The starting design was a nanobody that sat against the ethyl tert-butyl ether degradation protein EthD from Bacteroidota, making most of its contacts through CDR3. All structures and binding effects described here were computed, and none were measured.

Target sequence: MLLFFFLTSLNAFSQQSHSDEGLFKIAIMYPNAEGNTFNIEYYKTKHMPYVAAMLGSNLIKYTIEEGLSNVIPGQPLPYMAIGTFYVKNVEDYQKAIGPNITEIRADFANYTNAIPVILISEVVY

Starting nanobody: QVQLVESGGGLVQAGGSLRLSCAVSGRTFSDLNFGWFRQAPGKEREFVAGISWDGSSTYVADSAKGRFTISRDNAKNSVYLQMDSLKPEDTALYYCAAVDWLLFGISRKASFYEYWGQGTQVTVSS

The two are predicted to dock like this:
Amino acid sequence: MLLFFFLTSLNAFSQQSHSDEGLFKIAIMYPNAEGNTFNIEYYKTKHMPYVAAMLGSNLIKYTIEEGLSNVIPGQPLPYMAIGTFYVKNVEDYQKAIGPNITEIRADFANYTNAIPVILISEVVY
Amino acid sequence: QVQLVESGGGLVQAGGSLRLSCAVSGRTFSDLNFGWFRQAPGKEREFVAGISWDGSSTYVADSAKGRFTISRDNAKNSVYLQMDSLKPEDTALYYCAAVDWLLFGISRKASFYEYWGQGTQVTVSS
Repeated sequence: MLLFFFLTSLNAFSQQSHSDEGLFKIAIMYPNAEGNTFNIEYYKTKHMPYVAAMLGSNLIKYTIEEGLSNVIPGQPLPYMAIGTFYVKNVEDYQKAIGPNITEIRADFANYTNAIPVILISEVVY
Repeated sequence: QVQLVESGGGLVQAGGSLRLSCAVSGRTFSDLNFGWFRQAPGKEREFVAGISWDGSSTYVADSAKGRFTISRDNAKNSVYLQMDSLKPEDTALYYCAAVDWLLFGISRKASFYEYWGQGTQVTVSS
């Protein structure tokens, strides 16, 4: 009884730890350069929910991160914020976002003047 | 309605040069990454060259490196492929392709491009 319970717990933990394997990340990183600003409240409550709604069932989850520190002494914070979409398929992400891209691009001005750095990657582990 | 219209193809002798053009309308030109692809009869479509939306980066396939140059002119909403030292194996239908930089970078994989032209034929005689 107890051994069976531990095996099911280990399997659940292993599944949770690797549940993102095979997903794709669209990581949108906003550089902290002199003169750049970022309105995290608008991003969190307006922009990101708005974009996420377009992705439908292709979207597994999204995260929003606020930069805390640069570990290199004397260096400014590298990014003010990072928004990440986890999707099943990149081409379906493109098909959902593409028709709305002009409106999405126009909304950037409501929360930032930064030009994002975007990394599209596959989760391999 | 986004349109990509290629021109400048034709028949040329081996060792010669051609300049392909891709005129773009219906979208903000400076938002787009561009790629040139080609397809010879009986072969798969292959990447030839790409240029970033801001013009800062260019990429050329190994088969064309040193012979082909991609460029863009934002004032004319046009992308160019300068092809020098042409070989018979360069004979193909050449396509211009585009994708918004917010969606994807320059890729060798055709499926990541949103917009395609109809192509222009390049024929290199020996």

Numbering runs sequentially along each chain, without an antibody scheme. The nanobody's CDR3 lay across the target's helical residues from Val90 to Phe108, reaching Ile115 and Pro116 in a loop and Ile120 on a strand. The target's Arg105 formed salt bridges with the nanobody's Asp31 and Asp100, with the nanobody's Arg27 close by. Each trial changed the template, meaning the best design so far, and was compared with it.

Trial 1 made the CDR3 changes Asp100Phe and Leu103Phe, and predicted affinity fell sharply. Asp100 had paired with the target's Arg105, while Leu103 had nestled against its Gln94, Ile97 and Ile101. No reliable pose emerged, so lost charge pairing and added bulk were only possible causes.

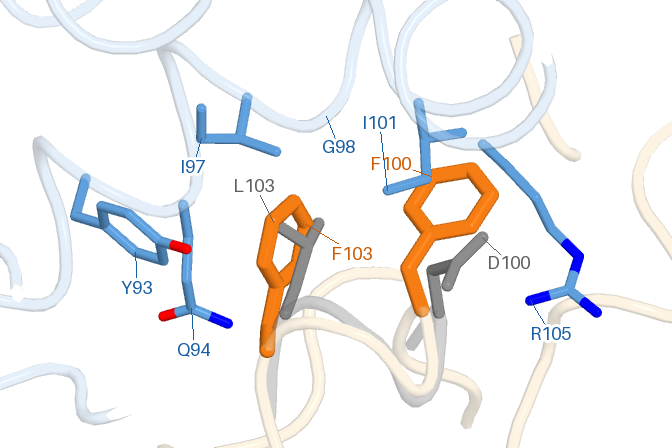
Asp100Phe and Leu103Phe near the target's Gln94, Ile97, Ile101 and Arg105, with old side chains gray, new ones orange and target residues blue. Throughout, dashed lines are the polar contacts of just the one model drawn; some don't hold up in repeat predictions, and the text doesn't count them.

Trial 2 combined Asp31Glu in CDR1 with Trp101Arg and Lys109Arg in CDR3, and was predicted to weaken binding. Glu31 kept the salt bridge, and position 109 made no lasting contact. Arg101 gave up tryptophan's hold on the target's Ile115 and Pro116 and brought positive charge near its Arg105, a likely penalty.

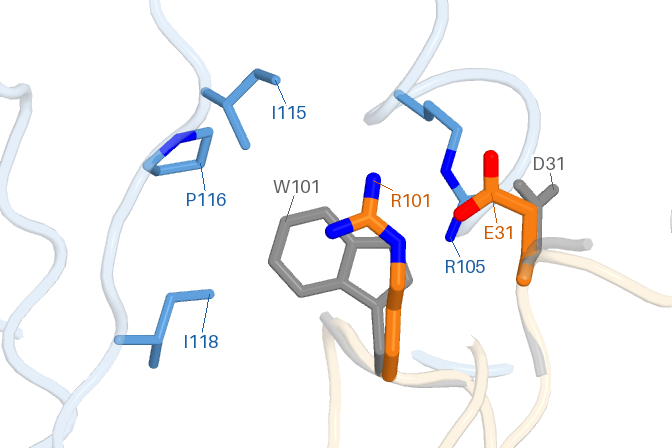
Trp101Arg and Asp31Glu beside the target's Arg105, Ile115 and Pro116.

With Asp100Tyr, Phe112Asp and Glu114Pro in trial 3, the modelled interface deteriorated badly. These CDR3 changes removed a salt bridge to the target's Arg105 and replaced the ring covering its Val90, Glu91 and Gln94 with an acid. That acid might repel Glu91, but the pose was too uncertain to tell.

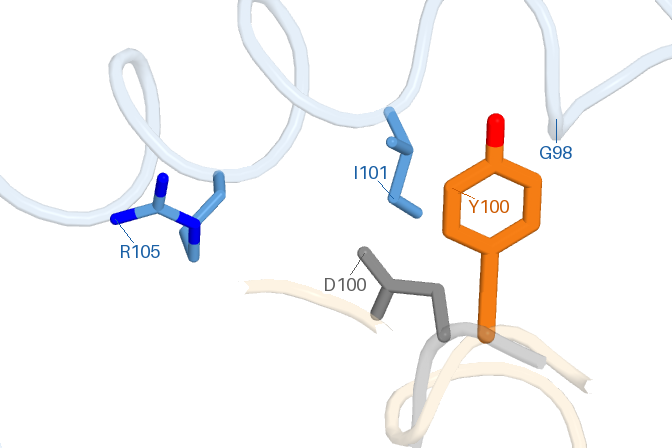
Asp100Tyr near the target's Gly98, Ile101 and Arg105.

Trial 4, Phe104Tyr with Phe112Tyr, left predicted affinity about the same. Tyr104 still lay against the target's Val90 and Ile120. Tyr112 stayed on Val90 and Glu91 and kept its backbone hydrogen bond to Gln94, though it packed less there. The added hydroxyls seemed tolerated, but the template stayed as it was.

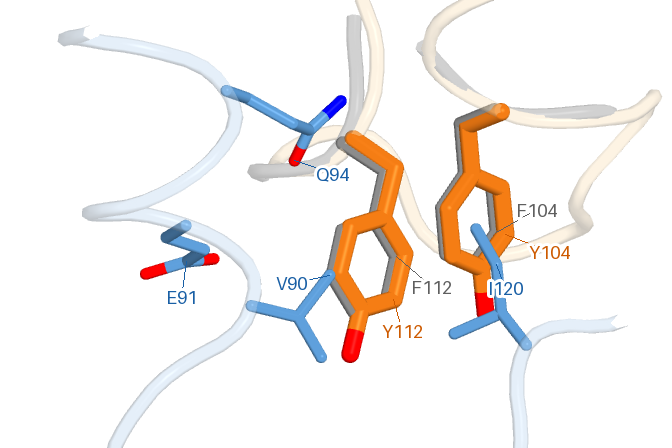
Phe104Tyr and Phe112Tyr with the target's Val90, Glu91, Gln94 and Ile120.

Trp101Lys, Leu103Gln and Phe104Met, in trial 5, were predicted to weaken binding greatly. All the original side chains had met nonpolar surface, including the target's Ile115, Ile97 and Ile120 respectively. Losing so much hydrophobic cover at once may have been too costly, though no dependable pose showed it.

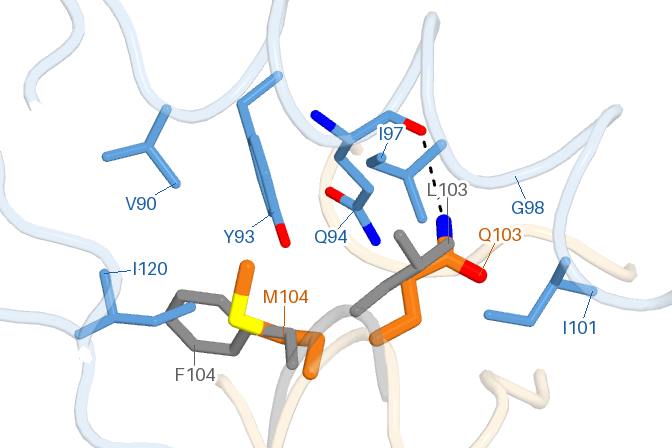
Leu103Gln and Phe104Met near the target's Val90, Gln94, Ile97 and Ile120.

Trial 6 paired Asp31Tyr with Leu102Ile, and predicted affinity held steady. Tyr31 leaned on the target's Arg105 without a salt bridge. In CDR3, Ile102 kept the target's Ile101 and Phe108 but traded Arg105 for Ile118, while the nanobody's Asp100 slipped off Ile101. The bridge from position 31 looked replaceable, although neither change was kept.

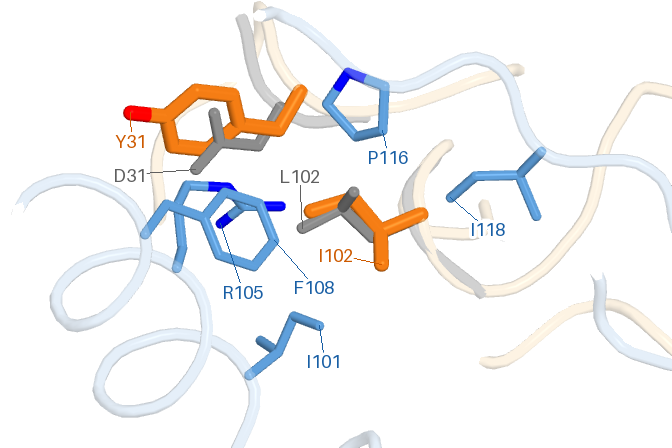
Asp31Tyr and Leu102Ile beside the target's Ile101, Arg105, Phe108 and Ile118.

Predicted affinity fell in trial 7, with Asp31Glu, Trp101Tyr and Phe104Gly. Glu31 preserved the salt bridge, but the smaller Tyr101 reached the target's Ile115 without Pro116, and Gly104 only grazed its Gln94 and Ile120. New contacts, from the nanobody's Trp53 to Ile115 and its Leu103 backbone to Gln94, apparently did not compensate.

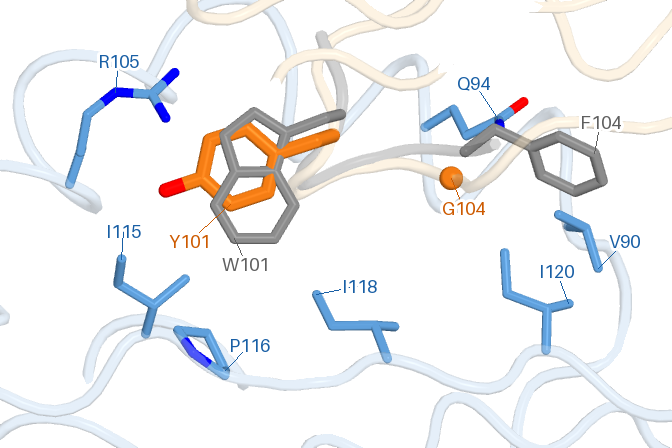
Trp101Tyr and Phe104Gly with the target's Val90, Ile115, Pro116 and Ile120.

In trial 8, Asp31Gln, Asp100Asn and Leu102Met made the modelled interface deteriorate. The neutral amides lost both salt bridges to the target's Arg105. That probably outweighed Met102 reaching the target's Ile118 and the nanobody's Arg27 no longer crowding Arg105.

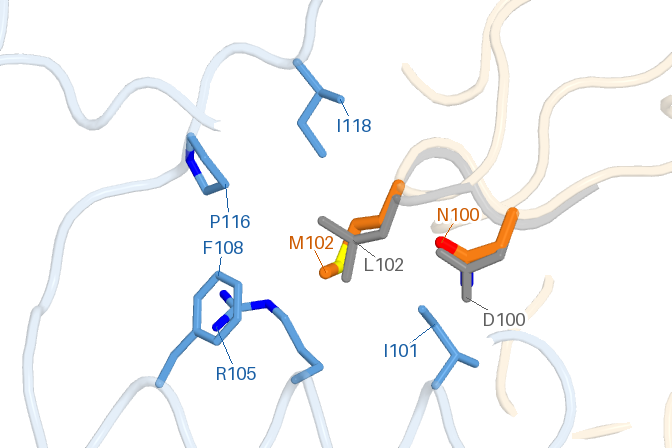
Asp100Asn and Leu102Met near the target's Ile101, Arg105, Phe108 and Ile118.

Trial 9 introduced Leu102Pro, Phe104Trp and Phe112Leu, and predicted affinity fell steeply. Leu102 had fitted against the target's Ile101, Arg105 and Phe108, and both phenylalanines had touched its Val90. Proline restricts the backbone and could have distorted CDR3, but without a credible pose the cause stayed open.

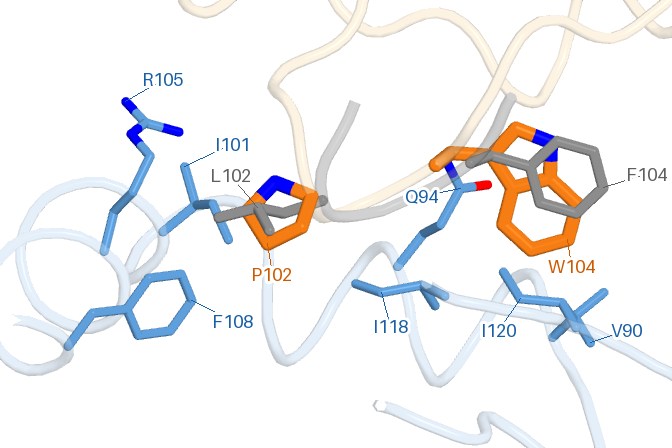
Leu102Pro and Phe104Trp near the target's Val90, Ile101, Phe108 and Ile120.

Asp31Trp, Leu102Gln and Phe104Leu made up trial 10, where the modelled interface deteriorated severely. The binder could not be placed with confidence. Polar glutamine would be a poor match for the target's Ile101 and Phe108, although an acid and a ring were lost in the same step.

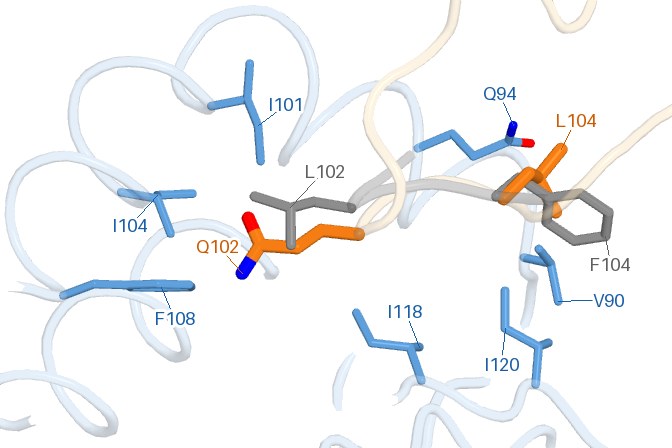
Leu102Gln and Phe104Leu near the target's Val90, Ile101, Phe108 and Ile120.

Trial 11, Leu102Ile with Leu103Val, was predicted to weaken binding. Ile102 kept leucine's contacts and added the target's Ile118, and the nanobody's Phe104 and Glu114 settled against Gln94 and Gly98 respectively. The shorter Val103, however, no longer reached the target's Ile97, making it the likelier culprit.

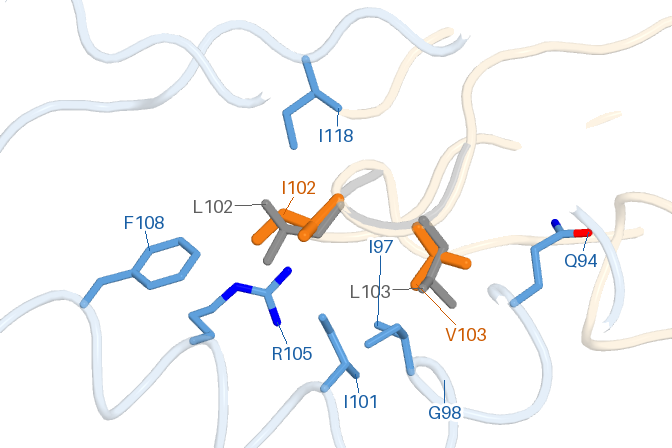
Leu102Ile and Leu103Val with the target's Gln94, Ile97, Ile101 and Ile118.

Predicted affinity fell a long way with trial 12's Trp101Ala, Leu103Tyr and Glu114His. Alanine removed the ring that had covered the target's Ile115 and Pro116, and tyrosine added bulk where leucine had met Ile97. Either could have mattered, but no trustworthy pose was available to check.

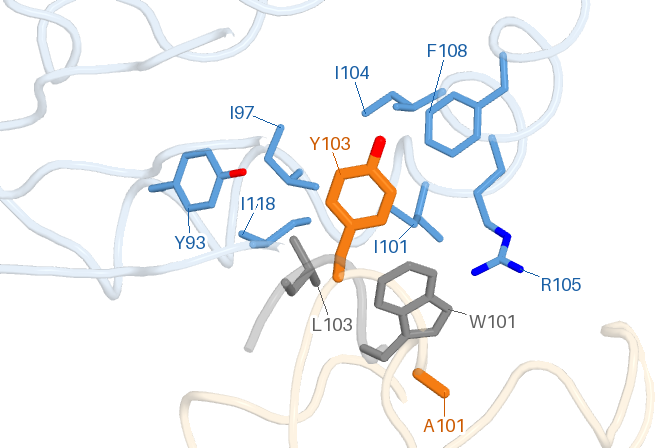
Trp101Ala and Leu103Tyr near the target's Ile97, Ile101, Arg105 and Ile118.

Trial 13 brought together Arg27Tyr, Asp31Tyr and Glu114Ser, and predicted affinity rose. In CDR1, Tyr27 replaced a positive charge near the target's Arg105 with a light touch on it and Ile101, while Tyr31 rested against Arg105. Ser114 lost a faint contact with the target's Gly98. Relieving repulsion while keeping the Asp100 salt bridge plausibly helped, though no change was tested alone. This design became the template.

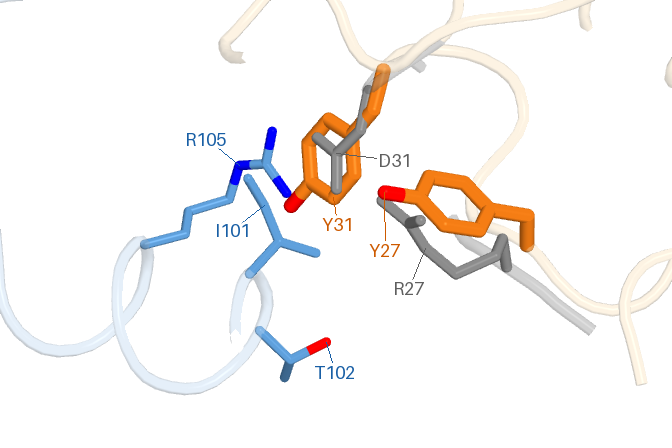
Arg27Tyr and Asp31Tyr beside the target's Ile101, Thr102 and Arg105.

Trial 14 added Trp101Tyr, Leu103Asn and Lys109Arg, which were predicted to weaken binding. Asn103 hydrogen-bonded to the backbone of the target's Gln94 but left Ile97 and Ile101, and Arg109 found no steady partner. Tyr101 lost the target's Pro116 and only brushed Ile115 and Arg105. Extra packing from the nanobody's Trp53, Phe104 and Phe112 seemingly fell short.

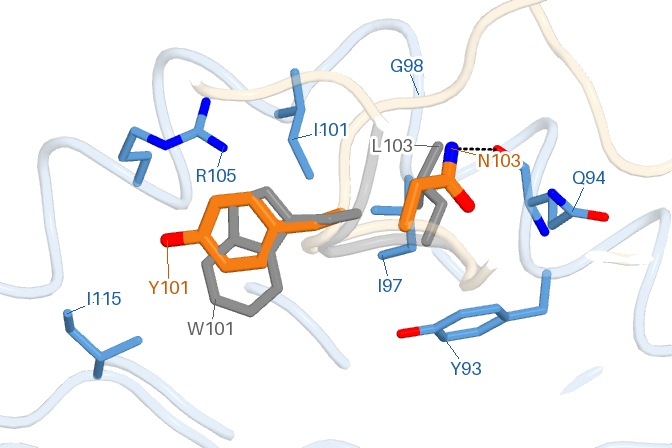
Trp101Tyr and Leu103Asn with the target's Gln94, Ile97, Ile101 and Ile115.

The modelled interface improved in trial 15, with Leu103Asn, Phe104Gly and Lys109Arg. Asn103 lay against the target's Gln94 and Ile97, its backbone hydrogen-bonding to Gln94 and its side chain to that residue's backbone. Gly104 gave up the ring's packing on Val90 and Ile120, while Arg109 swapped a faint touch on the target's Glu91 for a salt bridge with Glu122.

Unlike trial 14, this design retained Trp101 and had glycine at 104, whose flexibility may have let the loop settle. All three changes were carried forward.

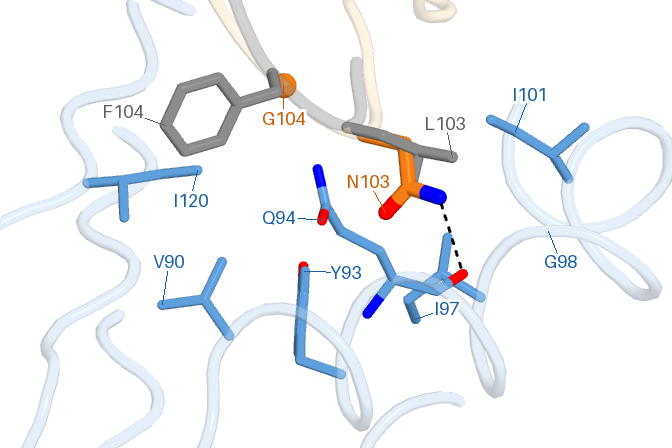
Leu103Asn and Phe104Gly near the target's Val90, Gln94, Ile97 and Ile120.

In trial 16, Ser107Thr and Arg108Pro were predicted to strengthen binding. Neither CDR3 position touched the target steadily before or after, so contacts did not explain the gain. Proline may have stiffened the loop in a useful shape. Both changes joined the template.

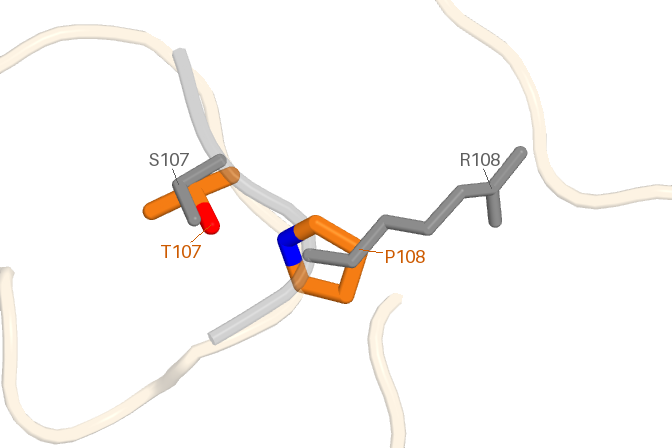
Ser107Thr and Arg108Pro, with no target residue close enough to be drawn.

With Trp101Tyr, Asn103Leu and Phe112Trp in trial 17, predicted affinity fell. Trp112 added a hydrogen bond to the target's Glu91 and reached Ile120. Leu103 regained the target's Ile101 but lost the bond to Gln94's backbone. Tyr101 again lost Pro116 and only skimmed Ile115, which the nanobody's Trp53 now touched. The losses apparently outweighed the gains.

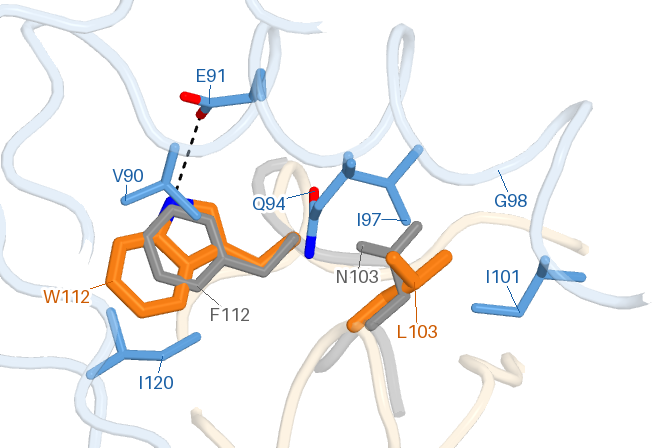
Asn103Leu and Phe112Trp with the target's Glu91, Gln94, Ile101 and Ile120.

The best design was therefore that of trial 16, with a confidently modelled interface and a predicted affinity far above the start. It carried Arg27Tyr, Asp31Tyr, Leu103Asn, Phe104Gly, Ser107Thr, Arg108Pro, Lys109Arg and Glu114Ser.

Final nanobody: QVQLVESGGGLVQAGGSLRLSCAVSGYTFSYLNFGWFRQAPGKEREFVAGISWDGSSTYVADSAKGRFTISRDNAKNSVYLQMDSLKPEDTALYYCAAVDWLNGGITPRASFYSYWGQGTQVTVSS

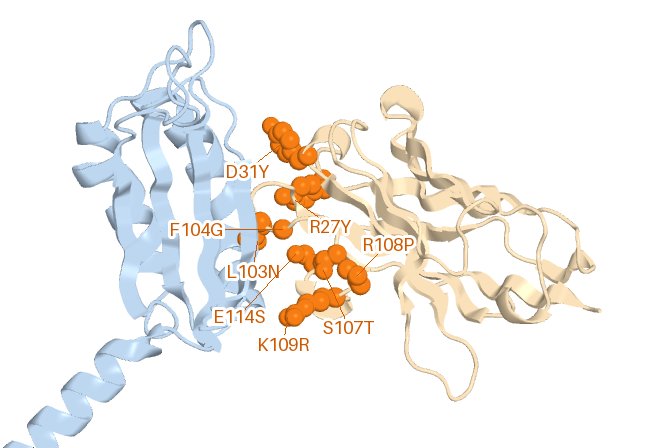
The whole final complex, with the target pale blue, the binder pale orange and side chains that differ from the start as orange spheres.

Against this target, the predictions favored an acid at binder position 100 to pair with the target's Arg105, with tyrosine at 31 lying alongside. They favored tryptophan at 101 over the target's Ile115 and Pro116, and leucine or a similar nonpolar residue at 102 against Ile101 and Phe108. Every design that replaced Asp100 or Trp101 fared worse, though always with other changes present.

At the target's Gln94, the preferred binder residue was Asn103, for hydrogen bonding, in the company of Gly104. Position 112 suited an aromatic ring over the target's Val90 and Glu91, with Ser111 hydrogen-bonding to Glu91. Thr107 and Pro108 were favored as a pair without direct contact, and Arg109's salt bridge was not among the final design's main contacts.

The predictions argued against positive charge near the target's Arg105, neutralizing every acid facing it, and shrinking the binder's Trp101. With less certainty, they also discouraged proline or glutamine at 102 and bulky rings at 103.